# A nanobody interface on a Rhodobacterales DUF1330 protein

The binder covers a helical face and the neighbouring strands of its target, a DUF1330 domain-containing protein from Rhodobacterales. This surface combines charged and polar side chains with hydrophobic patches. All structures and binding outcomes described here come from computation, and none has been measured.

Target sequence: MSALMTSTIRVKDREKLQDYLRQVKALGAQYGAEMLFSGPAQGPIAGVQDHDLVVIVRFPTTEDIDALFGSEAYAPLLDLREAAADMVILKYQDAA

Starting nanobody: EVQLVESGGGLVQAGGSLRLSCVASGITDDNPMMAWYRQPPGNERDWVATILFDFTSYADSVKGRFTVSRDNAKNTLYLQMNSLEPEDTATYYCWDFLNDIWGQGTLVTVSS

A model of the two together, with the target as the first chain:
Amino acid sequence: MSALMTSTIRVKDREKLQDYLRQVKALGAQYGAEMLFSGPAQGPIAGVQDHDLVVIVRFPTTEDIDALFGSEAYAPLLDLREAAADMVILKYQDAA
Amino acid sequence: EVQLVESGGGLVQAGGSLRLSCVASGITDDNPMMAWYRQPPGNERDWVATILFDFTSYADSVKGRFTVSRDNAKNTLYLQMNSLEPEDTATYYCWDFLNDIWGQGTLVTVSS
Repeated sequence: MSALMTSTIRVKDREKLQDYLRQVKALGAQYGAEMLFSGPAQGPIAGVQDHDLVVIVRFPTTEDIDALFGSEAYAPLLDLREAAADMVILKYQDAA
Repeated sequence: EVQLVESGGGLVQAGGSLRLSCVASGITDDNPMMAWYRQPPGNERDWVATILFDFTSYADSVKGRFTVSRDNAKNTLYLQMNSLEPEDTATYYCWDFLNDIWGQGTLVTVSS
């Protein structure tokens, strides 16, 4: 059983976003993160979504996602994340 | 000032190959994300491929035939296009997501 993490990203500060992405990629690798998709959102078929970028990451479990975002190493990234972008980060348990 | 210049387009027979280049000027070398798009004649611009750090993603229509890569020393993004089909005929654009800039495009024409 695996888990998915999705993030939709509206950029506020492009340099800070680059910094955040580099650091969170390095950290996520320690929790088994595997990127499945990164690319632009092509707009909604239905509903409202105006974020620029979508990232989809697979983790071994939802507990690994929780551990990443609750880790001492992640904690200092919170201010950077908020300064860099507006993000909606969601987790899902993969039924497979 | 940041500019992107695509090159490498041209006329090619179906089944052939082309490699497109996108040279970036005036930007930092540590841009983590770039993409290729294409605009077929009379249609809207469609996503083709994205590179984020070392991770690549592809539209289903090109997966297995196209490969995106980059050379940070040359500030160049590449799109290797193999097994080209007439449906791949389009103007190809590179896009720097983090700076929100586009190149002017390079025309690829695939004849049957």

Residues are numbered sequentially along each chain, without an antibody numbering scheme. Every mutation is in the binder, and each variant is compared with the template, the best design up to that point.

## CDR1 and CDR2 across the helix and strands

P32→V replaces a CDR1 proline that packs against Q18 of the target helix. The bottom line is greatly improved predicted binding. Valine keeps that contact and adds a backbone hydrogen bond to Q18, while binder F97 gains contact with target R14 and Q18. Proline lacks an amide hydrogen and restricts the backbone, so replacing it probably lets the loop fit the helix better. This variant becomes the template.

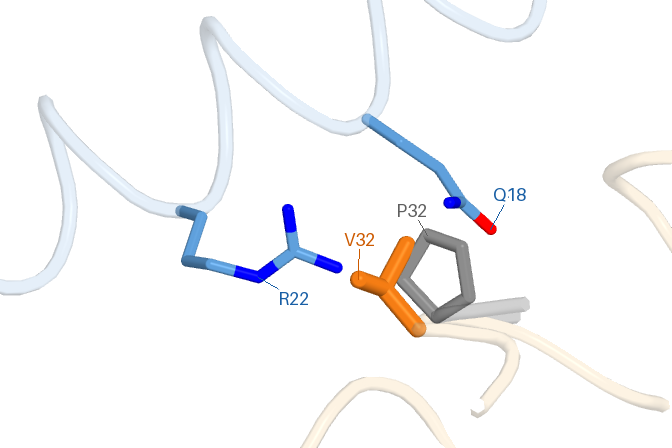
P32→V beside target Q18 and R22, with the old side chain in gray, the new one in orange and target residues in blue. The close-ups each come from a single predicted structure, whose polar contacts are dashed; only those that persist from model to model count as bonds in the text.

M33→G/T50→S shortens a CDR1 residue touching target L53 and a CDR2 residue touching target S38. This variant is predicted to bind much worse, and no reliable bound arrangement emerges. Lost packing against the strands is a plausible cause, although the two mutations cannot be separated.

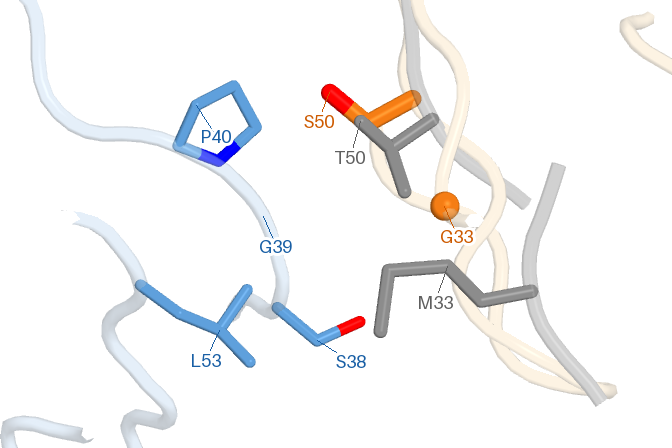
M33→G/T50→S with target S38, G39, P40 and L53.

D29→E/T50→F lengthens a CDR1 acid that has no stable target contact and places an aromatic ring at the position touching target S38. Against the template, it wins on predicted affinity. F50 spans target S38, G39, P40 and L53, and binder F55 replaces L52 as a contact for S38. E29 lies near the like-charged target E15. The broader packing is the likelier benefit, though neither mutation is tested alone. Both are carried forward.

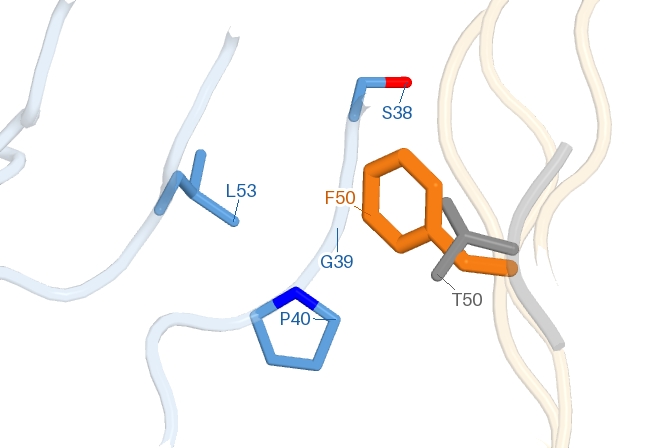
T50→F with target S38, G39, P40 and L53.

## CDR3 and the strand-facing side of CDR2

D100→E extends a CDR3 residue that packs against target R14 and forms a salt bridge with it. The net result is poorer predicted binding. Both interactions persist, and binder F97 gains contact with target L53, so the contacts do not explain the decline. The template keeps aspartate.

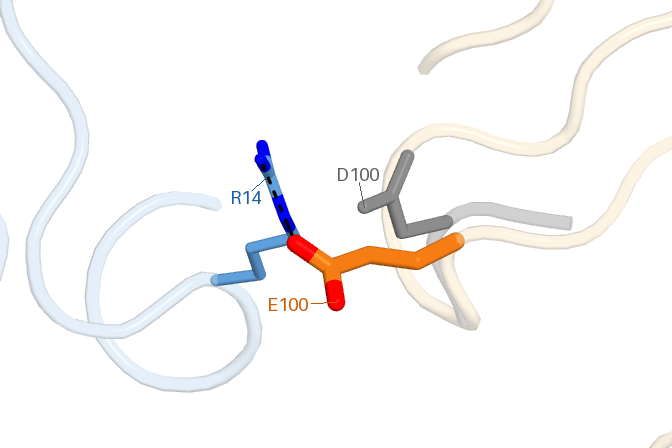
D100→E beside target R14.

F97→L/L98→E alters adjacent CDR3 residues. F97 packs against target V11, R14 and L17 and makes a backbone hydrogen bond to R14, while L98 rests on target E15 and Q18. The variant is expected to bind much worse. L97 contacts only target L53, E98 merely grazes R14, and binder M33 loses its contact with L53. A smaller hydrophobe and a new acid near E15 could each loosen the loop's hold.

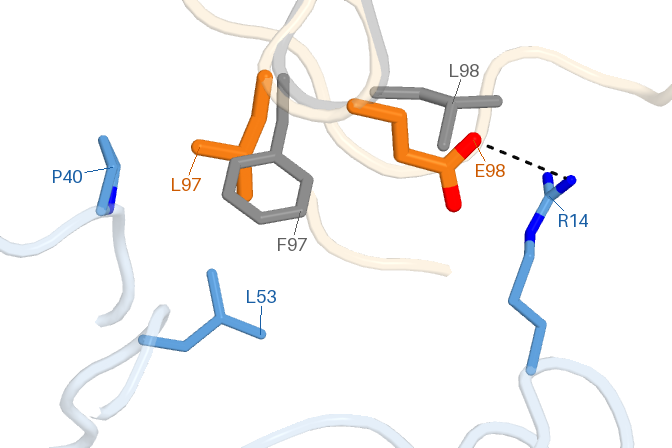
F97→L/L98→E with target R14, P40 and L53, the old binder superimposed on the new pose.

L52→M/F97→R changes the CDR2 leucine touching target M35 and the ring lying against target V11, R14 and L17. Relative to the template, it loses heavily on predicted affinity. The complex cannot be modelled with confidence. Arginine would bring positive charge into a hydrophobic patch beside R14, a likely penalty, but the methionine's contribution is unknown.

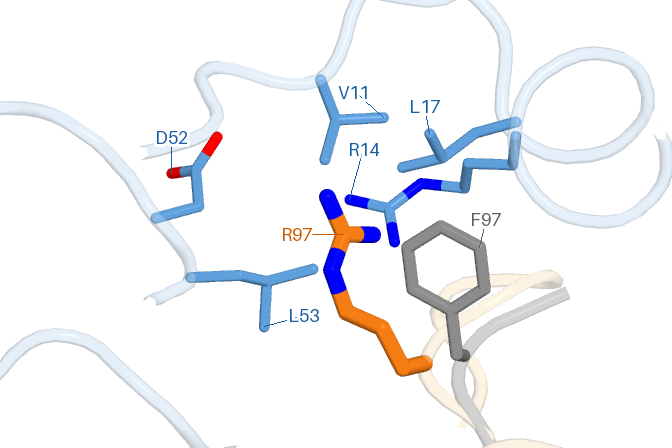
F97→R with target V11, R14, L17, D52 and L53, the variant superimposed on the earlier design's pose.

F50→L/L98→D replaces the ring spanning target S38 to P40 and L53, together with the leucine on target E15 and Q18. The outcome is far poorer predicted binding. L50 retains only S38, and D98 only Q18. CDR1 gains contacts with target R22, including a salt bridge from E29, but binder D30 loses its backbone hydrogen bond to Q18. These gains apparently fail to offset the reduced hydrophobic packing.

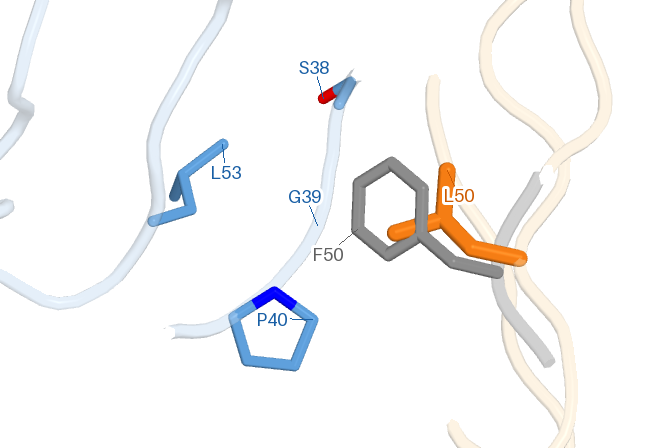
F50→L with target S38, G39, P40 and L53.

F50→Y/F97→R adds a hydroxyl to the ring over target S38 to P40 and L53, and replaces the ring on target V11, R14 and L17. This variant is modelled as a much weaker binder, with no dependable placement on the target. Both R97 variants behave this way, which casts suspicion on arginine and leaves tyrosine at position 50 unresolved.

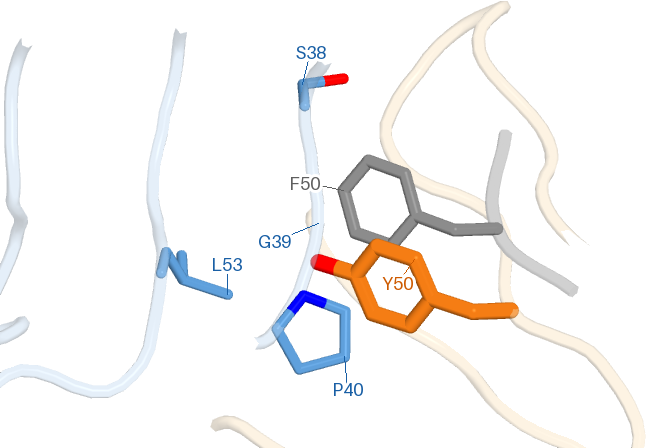
F50→Y with target S38, G39, P40 and L53.

## The helix face and the loops around it

N31→T changes a CDR1 residue that only brushes target Q18. Against the template, it roughly ties on predicted affinity. Threonine is equally peripheral, which may explain the tolerance, although binder F50 loses contact with target L53. The mutation is not retained.

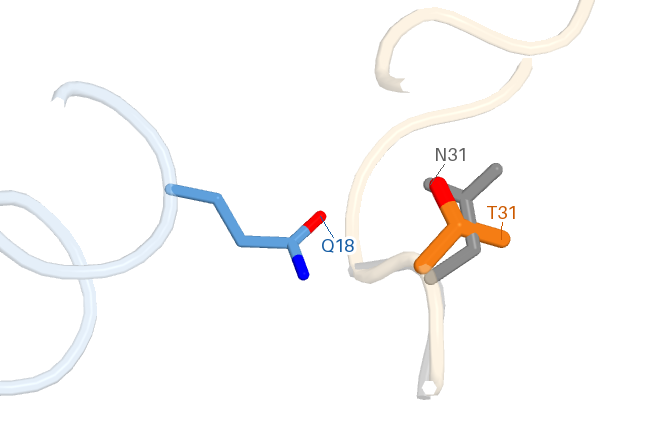
N31→T near target Q18.

D30→W/F53→V replaces a CDR1 residue whose backbone bonds to target Q18 and a CDR2 ring lying across target L21, R22 and K25. Overall, predicted binding is much poorer. The W30 backbone bonds to both Q18 and R22, and binder D54 gains a salt bridge to K25. However, V53 reaches only R22, and binder L98 loses Q18. Reduced coverage of the helix may outweigh the new polar contacts, though tryptophan could also contribute.

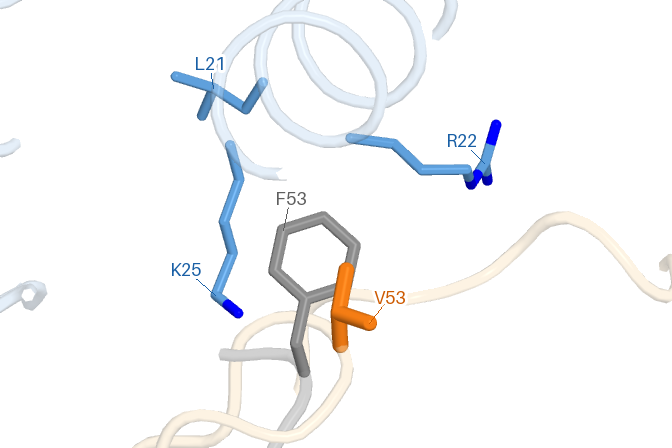
F53→V with target L21, R22 and K25.

V32→I adds one carbon to the CDR1 side chain resting on target Q18. The variant is predicted to bind about as well as the template. Isoleucine packs against target Q18, L21 and R22 and makes a backbone hydrogen bond to Q18. This suggests that the earlier gain owes more to replacing proline than to side-chain reach. Valine stays.

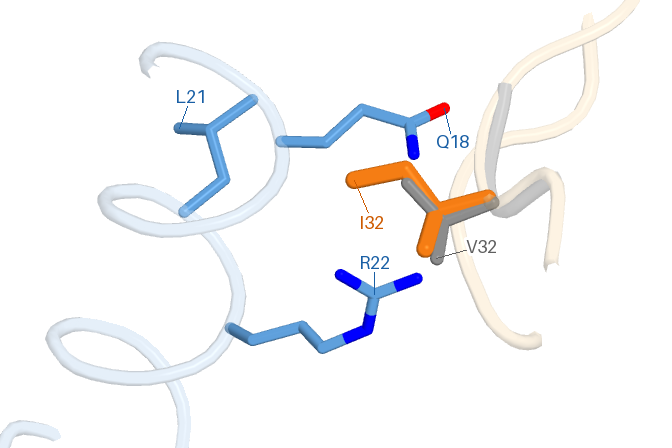
V32→I with target Q18, L21 and R22.

F97→W/D100→E enlarges the ring on target V11, R14 and L17 and lengthens the acid paired with R14. Compared with the template, it loses by a wide margin on predicted affinity. The existing contacts survive, W97 adds target L53, and binder W47 reaches target Q42. The drop exceeds that for D100→E alone, suggesting that tryptophan carries its own cost, which the contacts do not account for.

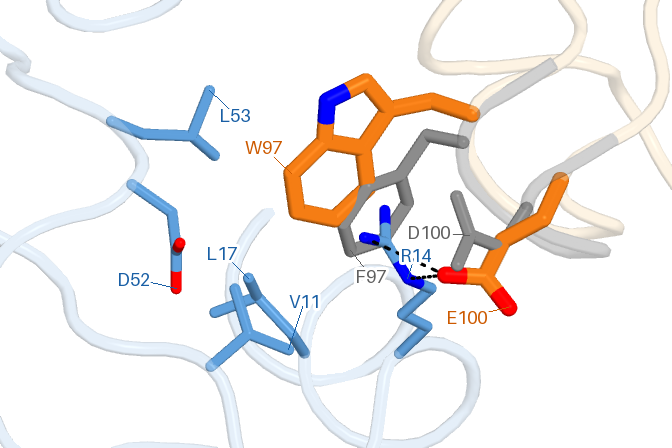
F97→W/D100→E with target V11, R14, L17, D52 and L53.

F53→I substitutes a branched side chain for the ring on target L21, R22 and K25. The result is poorer predicted binding. Isoleucine keeps R22 and K25 but misses L21, while binder D54 again pairs with K25. This single mutation suggests that the flat ring's reach to L21 is worth more than the salt bridge.

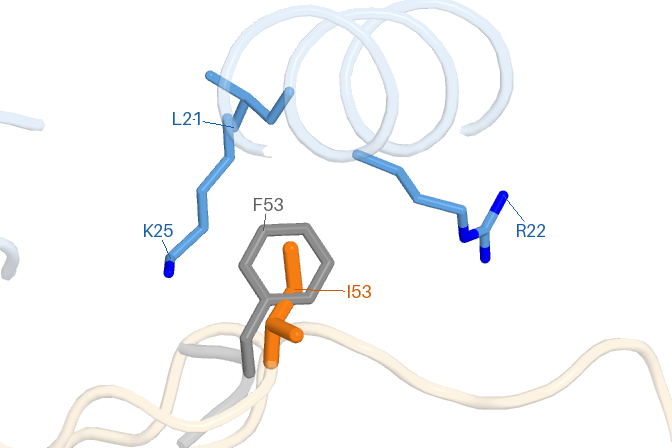
F53→I with target L21, R22 and K25.

F53→Y/L98→Y places tyrosines at the position covering target L21, R22 and K25 and the one touching target E15 and Q18. This variant is expected to bind far worse. Y53 hydrogen-bonds to R22 and the Q18 backbone but loses L21, and Y98 hydrogen-bonds to E15. Polar groups must shed water to form such bonds, so these may not repay the lost hydrophobic contact. Neither tyrosine's share is isolated.

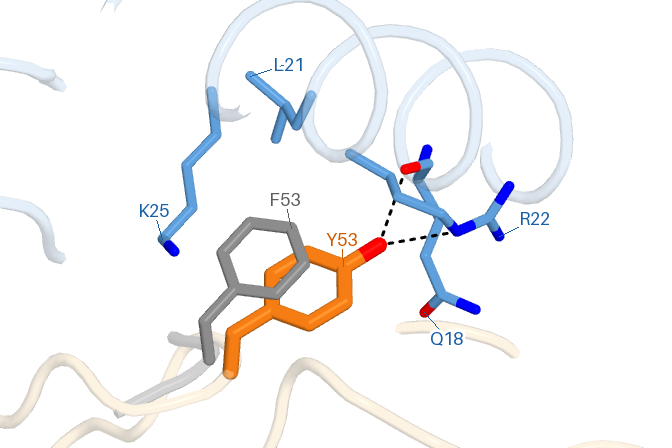
F53→Y with target Q18, L21, R22 and K25.

N31→S/M33→I changes CDR1 residues that graze target Q18 and pack against target L53, respectively. Against the template, it comes out ahead on predicted affinity. S31 remains peripheral, and I33 only lightly touches target L21 and L53. Nearby, binder E29 gains a hydrogen bond to target Q18 and a salt bridge to R22, and the binder D30 backbone bonds to R22. The benefit therefore seems indirect, through a better-seated loop, and cannot be assigned to either mutation. Both enter the template.

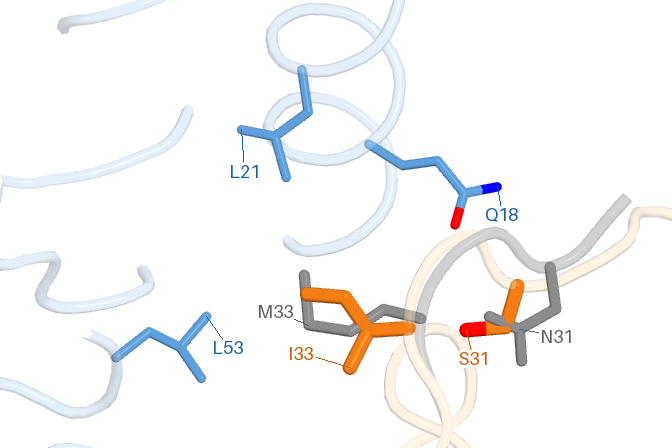
N31→S/M33→I with target Q18, L21 and L53.

S31→G/F53→Y removes the side chain skimming target Q18 and adds a hydroxyl to the ring on target L21, R22 and K25. On balance, predicted binding is poorer. G31 makes no stable contact. Y53 bonds to the Q18 backbone but packs only against R22, while binder D54 pairs with K25. Binder E29 loses both polar interactions, and D30 loses its bond to Q18. Glycine's flexibility, tyrosine's reduced packing, or both may be responsible.

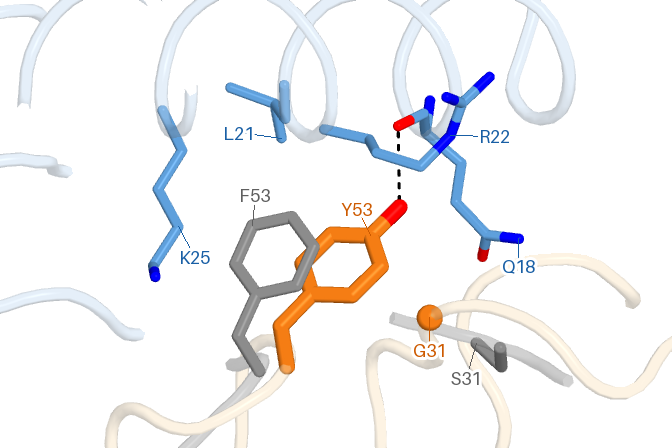
S31→G/F53→Y with target Q18, L21, R22 and K25.

## What the target wants from a binder

The best design carries D29→E/N31→S/P32→V/M33→I/T50→F. It is predicted to bind far better than the starting nanobody, and its interface is modelled with confidence.

Final sequence: EVQLVESGGGLVQAGGSLRLSCVASGITEDSVIMAWYRQPPGNERDWVAFILFDFTSYADSVKGRFTVSRDNAKNTLYLQMNSLEPEDTATYYCWDFLNDIWGQGTLVTVSS

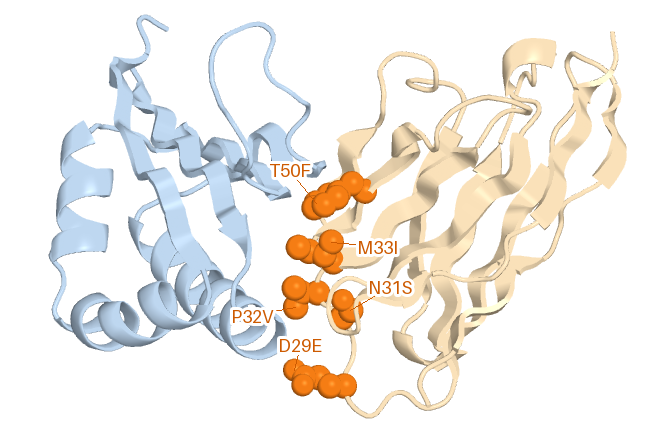
The final complex, with the target in pale blue, the binder in pale orange and side chains that differ from the start as orange spheres.

The predictions favor phenylalanine at three binder positions: 50 over target S38 to P40 and L53, 53 across target L21, R22 and K25, and 97 against target V11, R14 and L17. Only position 53 is probed by a single mutation. Binder W47, L52, F55 and S57 complete the coverage of target M35 to P40, although their individual importance is not established.

Along the helix, the models favor valine or isoleucine at binder position 32, leucine at 98, and aspartate over glutamate at 100, opposite target R14. They also favor a CDR1 arrangement in which E29 and the backbone at 30 and 32 engage target Q18 and R22.

The predictions argue against proline at 32, against shrinking or adding polarity to the helix-facing phenylalanines and, less certainly, against tryptophan at 97, acids at 98 or shrinking 33 and 50 together. Extra hydrogen bonds and salt bridges do not rescue variants that give up packing at these phenylalanine positions.